Side-chain swaps in a minibinder against a Bacillus helix-turn-helix protein

The target was a helix-turn-helix protein from Bacillus, or possibly one domain of it: MATLGDRIRGLRERDNLTQKALAEKLNIPHQNLSNYERGFRQPDYGTLIKIADFFKVSTDFLLKGEDFNKLAEPIPKYANDNYESKMSKEKALDALEWLLQYEKGKLRDK

The starting design was a minibinder of 64 residues: SRLTRRILRLIDKLPESMRRAIERLIENGMSLSSAVMRVVEHYALAKGISPARLAKEIEKAKKQ

Co-folded model of the target and the binder:
């Protein structure tokens, strides 16, 4: 069961940021960010909105992990990919198979 | 192509919200493969899995 803190950490790692670097960009204390990621403290609503805006996700995504609506806004590196190679299709297929396996494993564990 | 058909068949098994997100990204100019990768990475992030960790998980699943 992923937490708000897990999703913040995942997004930070996606963008290759240390906790210190992200805390500086958000203008919050490094220790507060560390506590948010570990789940020892929850951000207030203002800080939650800052985090969501920085990563270009919704607060619902951070809180629940369910909102795919913000994905309609292209990220620059994906917006330039107008061709498909065999290798790109193979990667997409592998990723879909992982996702479907992951979902089945979660259901079986419950 | 054969790979494209396989991808589309797996997309049909996804929850509606993910399938719609893939469709919107394609309508906005992304390739099929890129749209799929974007949505799978977002799903993984929702589970606390960064893209770097996702790549390792995918490779591990292929060997099983």
């Amino acid at each position: 069961m992923a937490t708000l803190g897990d999703r913040i950490r995942g997004l930070r790692e996606r963008d290759n940021l240390t906790q210190k670097a992200l805390a500086e960009k958000l203008n919050i204390p490094h220790q507060n960010l560390s506590n948010y990621e570990r789940g020892f403290r929850q951000p207030d609503y203002g800080t939650l909105i800052k985090i969501a805006d920085f990563f270009k996700v919704s607060t619902d995504f951070l809180l629940k992990g369910e909102d795919f609506n913000k994905l309609a806004e292209p990220i620059p590196k994906y917006a330039n990919d107008n061709y498909e190679s065999k290798m790109s299709k193979e990667k997409a297929l592998d990723a879909l198979e992982w996702l479907l396996q992951y979902e089945k494993g979660k259901l079986r564990d419950k | 192509s054969r790979l494209t058909r396989r991808i589309l068949r797996l997309i049909d098994k996804l929850p509606e919200s993910m399938r719609r997100a893939i469709e919107r990204l394609i309508e906005n100019g992304m390739s099929l493969s890129s749209a799929v990768m974007r949505v799978v990475e977002h799903y993984a992030l929702a589970k606390g899995i960064s893209p770097a960790r996702l790549a390792k998980e995918i490779e591990k699943a292929k060997k099983q």

The site brought together several parts of the target. One was a helix near its C terminus, with a hydrophobic face that included Leu93, Leu96, Trp98, Leu99 and Tyr102. Another was a long, largely looped stretch carrying Phe68, Leu71, Tyr78 and Glu84. The last was a patch formed by Phe61 and the helical residues from Arg7 to Arg14. The binder's first and fourth helices lay against the hydrophobic helix, its second met the loop, and its third reached all three regions.

The structures and effects described here came from a structural model, so they are plausible predictions that no experiment has checked. Each mutant was made from the best design up to that point, the baseline, and compared with it.

The first mutant carried L45M, in the binder's third helix, where Leu45 had touched the target's Gly10 and Leu11. Computed binding went down, and leucine stayed. Methionine additionally reached the target's Arg14 and Phe61, but elsewhere the hydrogen bond from binder Glu41 to target Tyr78 disappeared. A flexible, unbranched chain may have suited this patch poorly despite its reach.

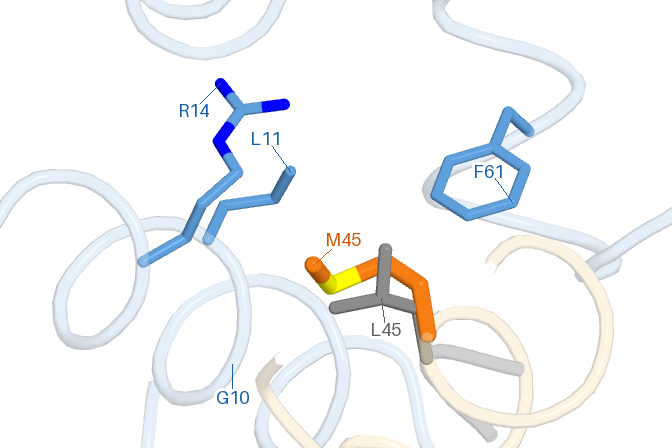
L45M with target Gly10, Leu11, Arg14 and Phe61, showing the old side chain in gray, the new one in orange and the target's residues in blue. Each close-up shows one of several predicted models, with close polar atoms joined by dashes; the text goes by what most predictions agree on, which may be fewer bonds.

L10Y changed a leucine in the first helix that had rested on the target's Leu93, Leu96 and Leu100. The swap was predicted to be tolerated but brought no gain, so it was not kept. Tyrosine held those neighbors and also touched target Glu97, which lost its salt bridge to binder Arg6. The ring could apparently do leucine's hydrophobic job.

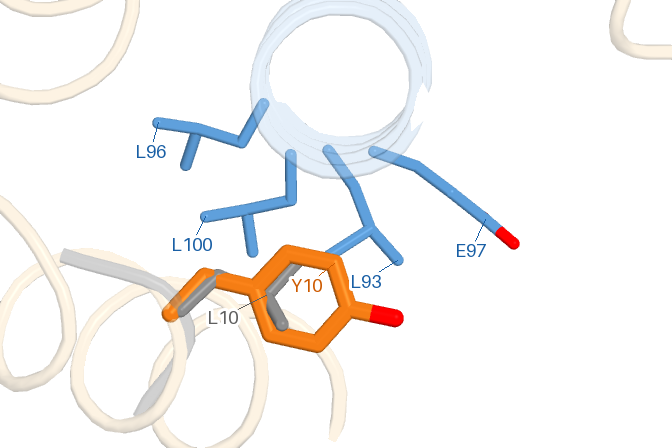
L10Y with target Leu93, Leu96, Glu97 and Leu100.

Next came R38K in the third helix. Arg38 had lain against the target's Leu71, Ile75 and Tyr78 and hydrogen-bonded to the backbone of its Glu73. Predicted affinity hardly moved, and the baseline stood. Lysine retained only the contact with Leu71, which suggested that arginine's other interactions brought little net benefit.

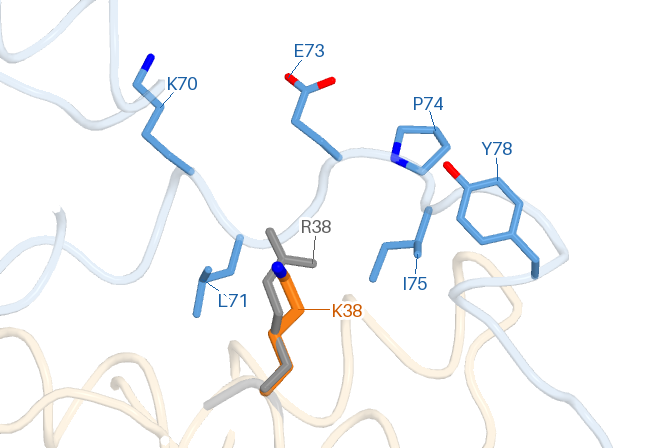
R38K beside target Leu71, Glu73, Ile75 and Tyr78.

A44V enlarged a third-helix alanine that sat against the target's Trp98. This was predicted to be damaging and was dropped. Valine still touched the tryptophan, but the binder's Val40 and Tyr43 no longer did. The extra bulk probably held the ring away from these neighbors.

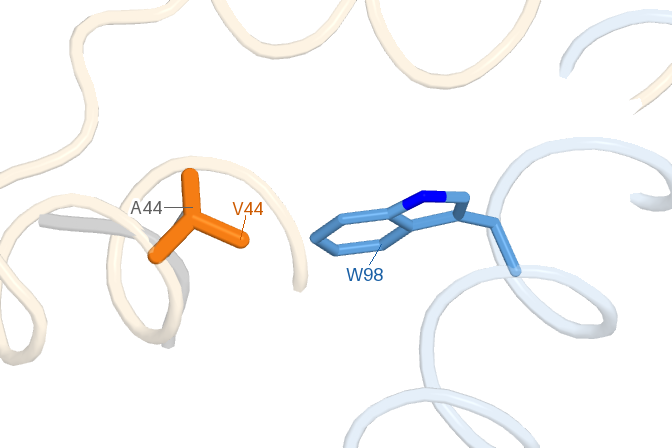
A44V beside target Trp98.

Two residues along, A46G removed a methyl group. Ala46 had touched the target's Phe61 and Gly65, and its backbone had hydrogen-bonded to target Arg7. Computed binding went up sharply, and this mutant became the baseline. Glycine kept only the bond to Arg7, while binder Arg24 gained a hydrogen bond to the backbone of target Asn69. Perhaps space was so tight that even a methyl had kept the helix from settling.

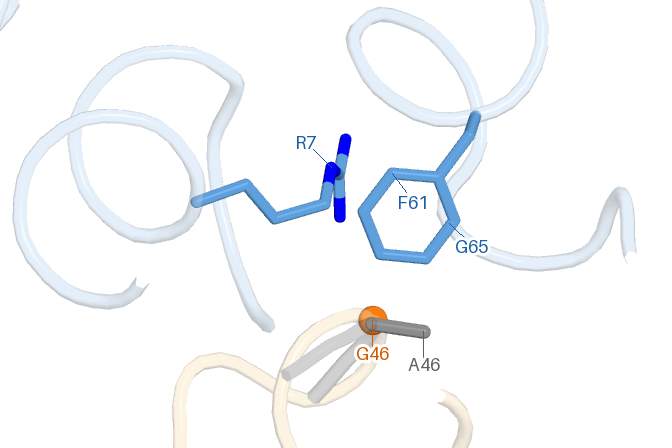
A46G with target Arg7, Phe61 and Gly65.

R38Q was made on this new baseline, in which Arg38 touched only the target's Leu71. Predicted affinity stayed about level, and arginine remained. Glutamine added contacts with the target's Pro74, Ile75 and Tyr78 and hydrogen-bonded to the backbone at Glu73 and Ile75. An amide is a natural partner for exposed loop backbone, yet here the richer contacts did not translate into a gain.

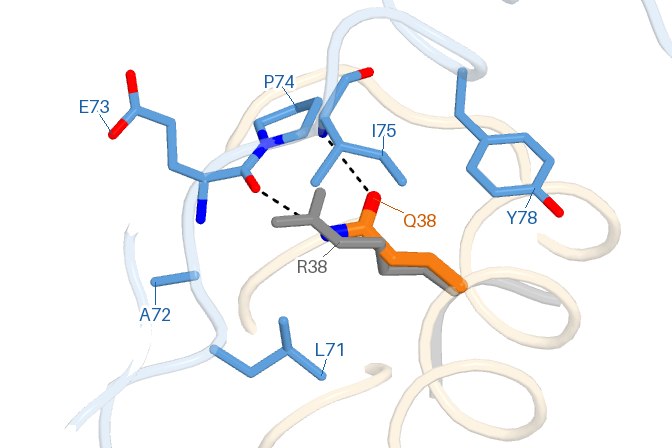
R38Q with target Leu71 through Ile75, and Tyr78.

L10K put a charge in the first helix, where Leu10 now touched the target's Glu97 as well as Leu93, Leu96 and Leu100. The swap was predicted to be neutral and was not adopted. Lysine formed a salt bridge with Glu97 and still lay along the leucines. Its long hydrocarbon stem likely stood in for leucine, while the salt bridge may only have repaid the cost of partly burying a charge.

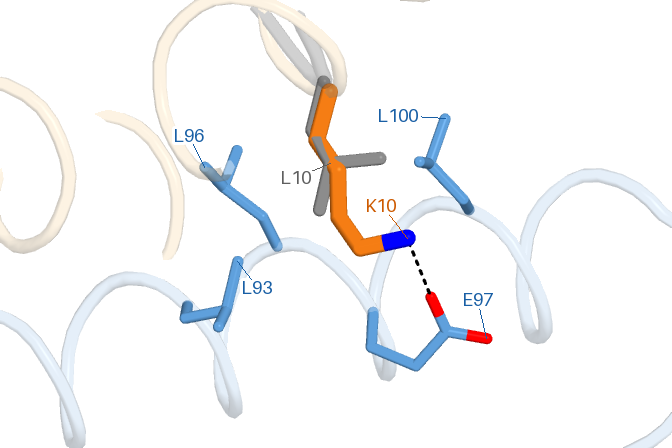
L10K with target Leu93, Leu96, Glu97 and Leu100.

L10Y was then repeated in the presence of Gly46, replacing the same leucine among the same neighbors. Computed binding was again essentially unchanged, and leucine stayed. This time tyrosine kept all those contacts and hydrogen-bonded to target Glu97. The position seemed to accept quite different side chains, provided they covered the target's leucines.

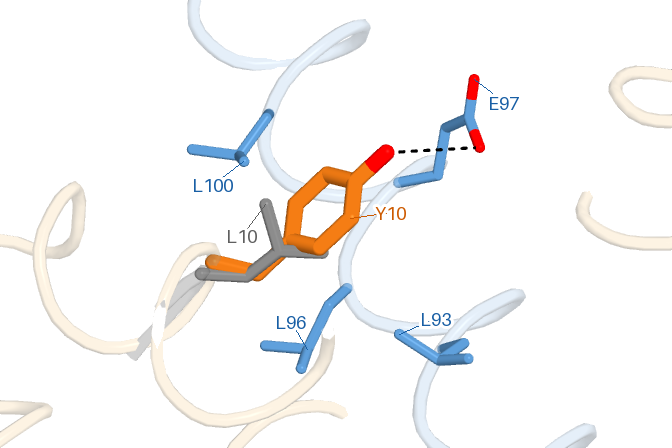
L10Y in the Gly46 design, with target Leu93, Leu96, Glu97 and Leu100.

K47A shortened a lysine at the end of the third helix that had leaned on the target's Tyr102. Predicted affinity fell, and the swap was discarded. Alanine still touched Tyr102, so the local contacts offered little explanation. Possibly the longer side chain had covered the ring more fully.

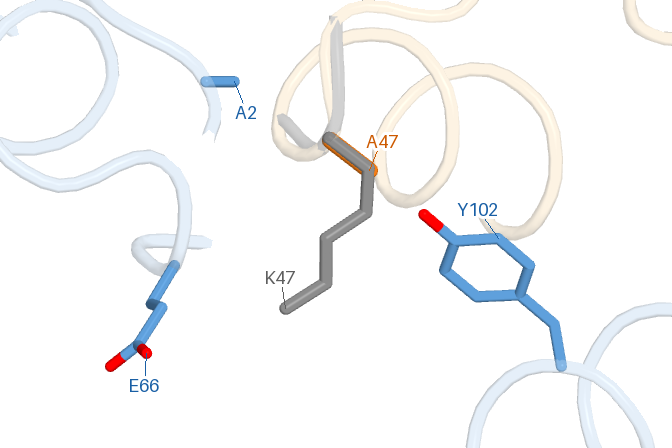
K47A with target Ala2, Glu66 and Tyr102.

L45I returned to the leucine facing the target's Gly10 and Leu11. It was predicted to be advantageous and joined Gly46 in the baseline. Isoleucine kept those partners and added the target's Arg7, Arg14 and Phe61, while the binder's Glu41 and Pro51 gained contacts on the same target helix. Since methionine had also reached Arg14 and Phe61, the benefit may have come from isoleucine's stiffer, branched shape, although the two swaps were made on different baselines.

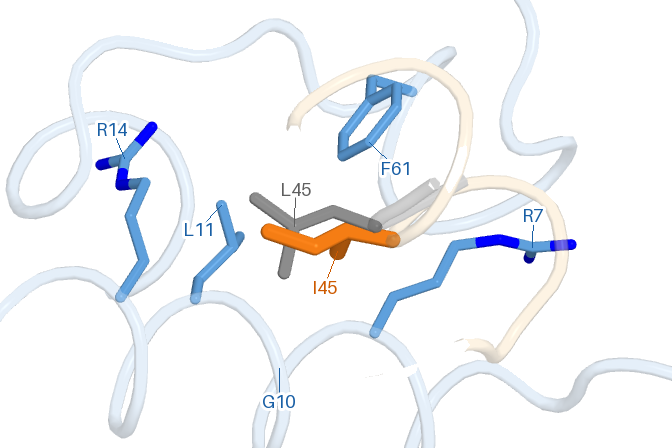
L45I with target Arg7, Gly10, Leu11, Arg14 and Phe61.

G29I altered the loop between the binder's second and third helices, where Gly29 only grazed the target's Tyr78 and Asp81. Computed binding went down steeply, and glycine was retained. Isoleucine found no lasting partner, and neighboring Asn28 lost its hydrogen bond to the backbone of target Ala72. The turn probably needed backbone angles that come easily to glycine but strain a branched residue.

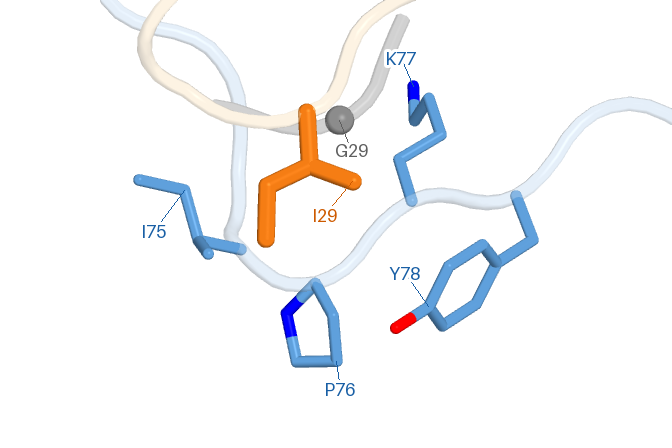
G29I near target Ile75, Pro76, Lys77 and Tyr78.

N28V replaced that neighboring asparagine, which ended the second helix and bonded to the backbone of target Ala72. The swap was predicted to be tolerated, leaving the baseline as it was. Valine touched target Pro74 instead, and a backbone hydrogen bond formed between binder Ser31 and target Asp81. These gains may have roughly balanced the lost bond.

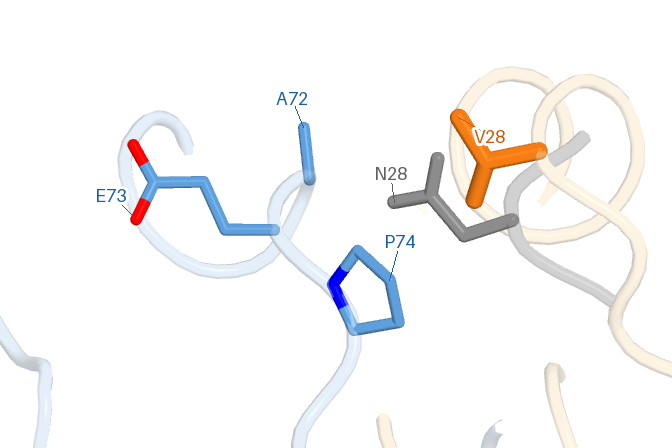
N28V with target Ala72, Glu73 and Pro74.

G46Y placed an aromatic ring in the third helix, where glycine had made just a backbone hydrogen bond to the target's Arg7. This was predicted to be severely damaging and was rejected. Tyrosine touched the target's Gly65 and Glu66, but the Arg7 bond was gone, as was the one from binder His42 to the backbone of target Asp67. Binder Ala44 also left target Trp98. With glycine favored over both alanine and tyrosine, lack of room was the likely cause.

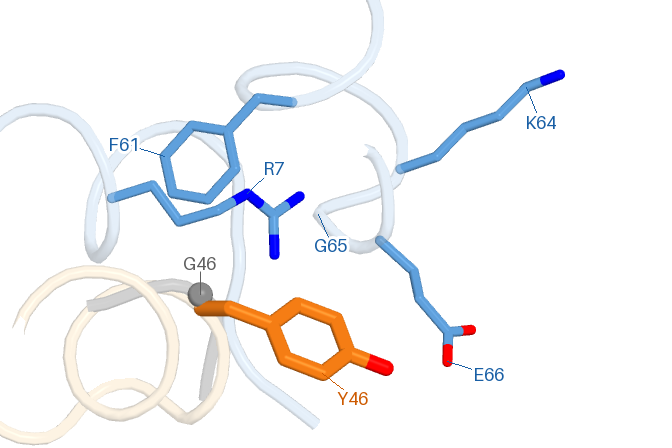
G46Y with target Arg7, Phe61, Lys64, Gly65 and Glu66.

R38Q came up again, now alongside Ile45 and Gly46. In this baseline Arg38 touched target Leu71 and lay close to the positive charge of target Arg14. Predicted affinity rose, and glutamine was carried forward. As before, it contacted the target's Leu71, Pro74, Ile75 and Tyr78 and bonded to the backbone of Glu73 and Ile75. Because those same contacts had brought no gain earlier, relief of charge repulsion was a plausible difference. A swap's predicted value could thus depend on the design around it.

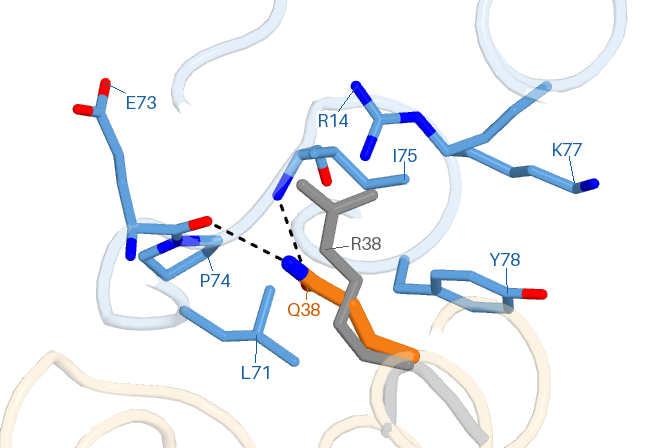
R38Q in the Ile45 design, with target Arg14, Leu71, Glu73, Pro74, Ile75 and Tyr78.

V40Y enlarged a valine in the middle of the third helix, nestled among the target's Ala95, Trp98 and Leu99. Computed binding went down, so valine stayed. Tyrosine kept Ala95 and Trp98 but lost Leu99, and the binder's Leu25 and Asn28 came away from target Pro74. The ring was probably too large for the hollow and shifted the binder.

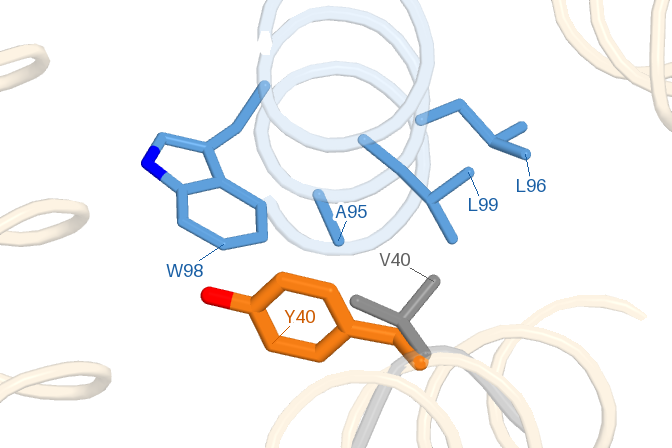
V40Y with target Ala95, Leu96, Trp98 and Leu99.

L3F changed a leucine near the start of the first helix that had touched the target's Lys86 and Lys89. Predicted affinity held steady, and the swap was set aside. Phenylalanine extended the contact to the target's Glu90 and Leu93, but extra coverage of this mostly charged edge seemed to be worth little.

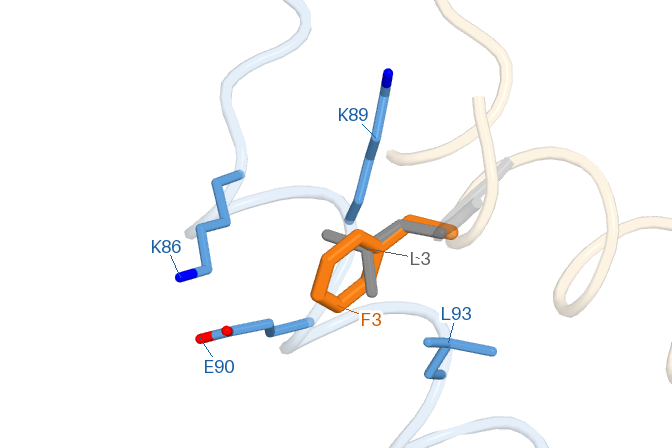
L3F with target Lys86, Lys89, Glu90 and Leu93.

H42E replaced a third-helix histidine that had sat among the target's Phe61, Phe68 and Leu71 and hydrogen-bonded to the backbone of its Asp67. The swap was predicted to be damaging and was not kept. Glutamate formed a salt bridge with target Arg14 and still touched Leu71, but gave up the phenylalanines and the hydrogen bond. A charge pair apparently could not replace a ring that both fitted aromatic neighbors and bonded to the backbone.

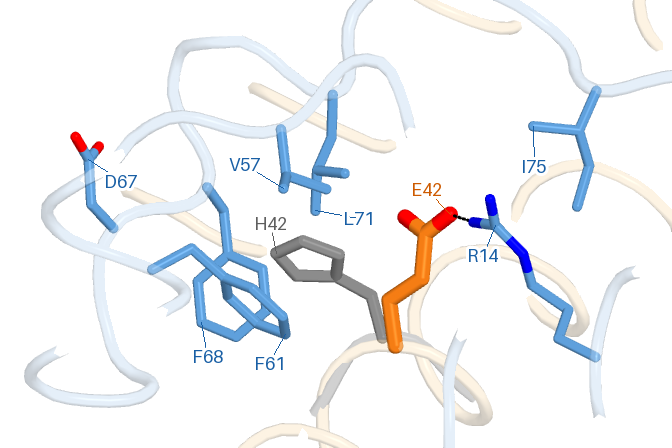
H42E with target Arg14, Phe61, Asp67, Phe68 and Leu71.

The best design combined A46G, L45I and R38Q: SRLTRRILRLIDKLPESMRRAIERLIENGMSLSSAVMQVVEHYAIGKGISPARLAKEIEKAKKQ

Its computed binding was far better than that of the starting design, and its interface was predicted with confidence.

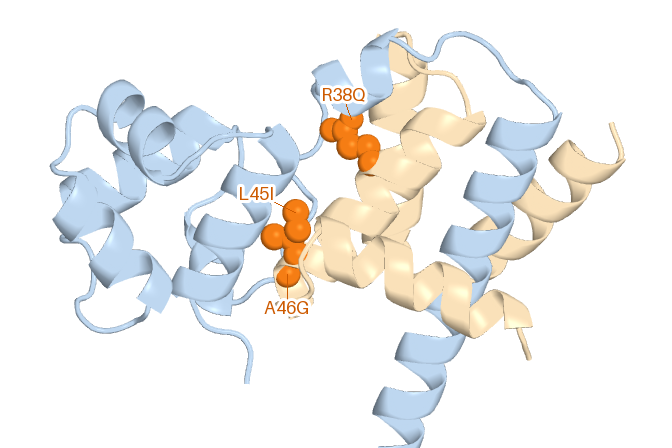
The final complex, with the target in pale blue, the binder in pale orange and the side chains changed from the start as orange spheres.

Taken together, the predictions favored a binder whose third helix fitted the target closely. Against the target's Arg7 to Arg14 and Phe61, that meant isoleucine at binder position 45 and glycine at 46. With those in place, a neutral glutamine at 38 was preferred, bonding to the target's loop backbone. Around target Trp98, the binder's small Val40 and Ala44 did better than larger replacements. The ring of binder His42 suited the target's Phe61 and Phe68, and the long chain of binder Lys47 suited its Tyr102.

Binder positions 3, 10 and 28 were more forgiving, although every residue tried at 10 still covered the target's leucines. The predictions argued against added bulk at 40, 44 and 46, methionine at 45, glutamate at 42, alanine at 47, and a branched residue in place of the loop's Gly29. On this target they favored side chains that fitted the available space over those that simply touched more of it.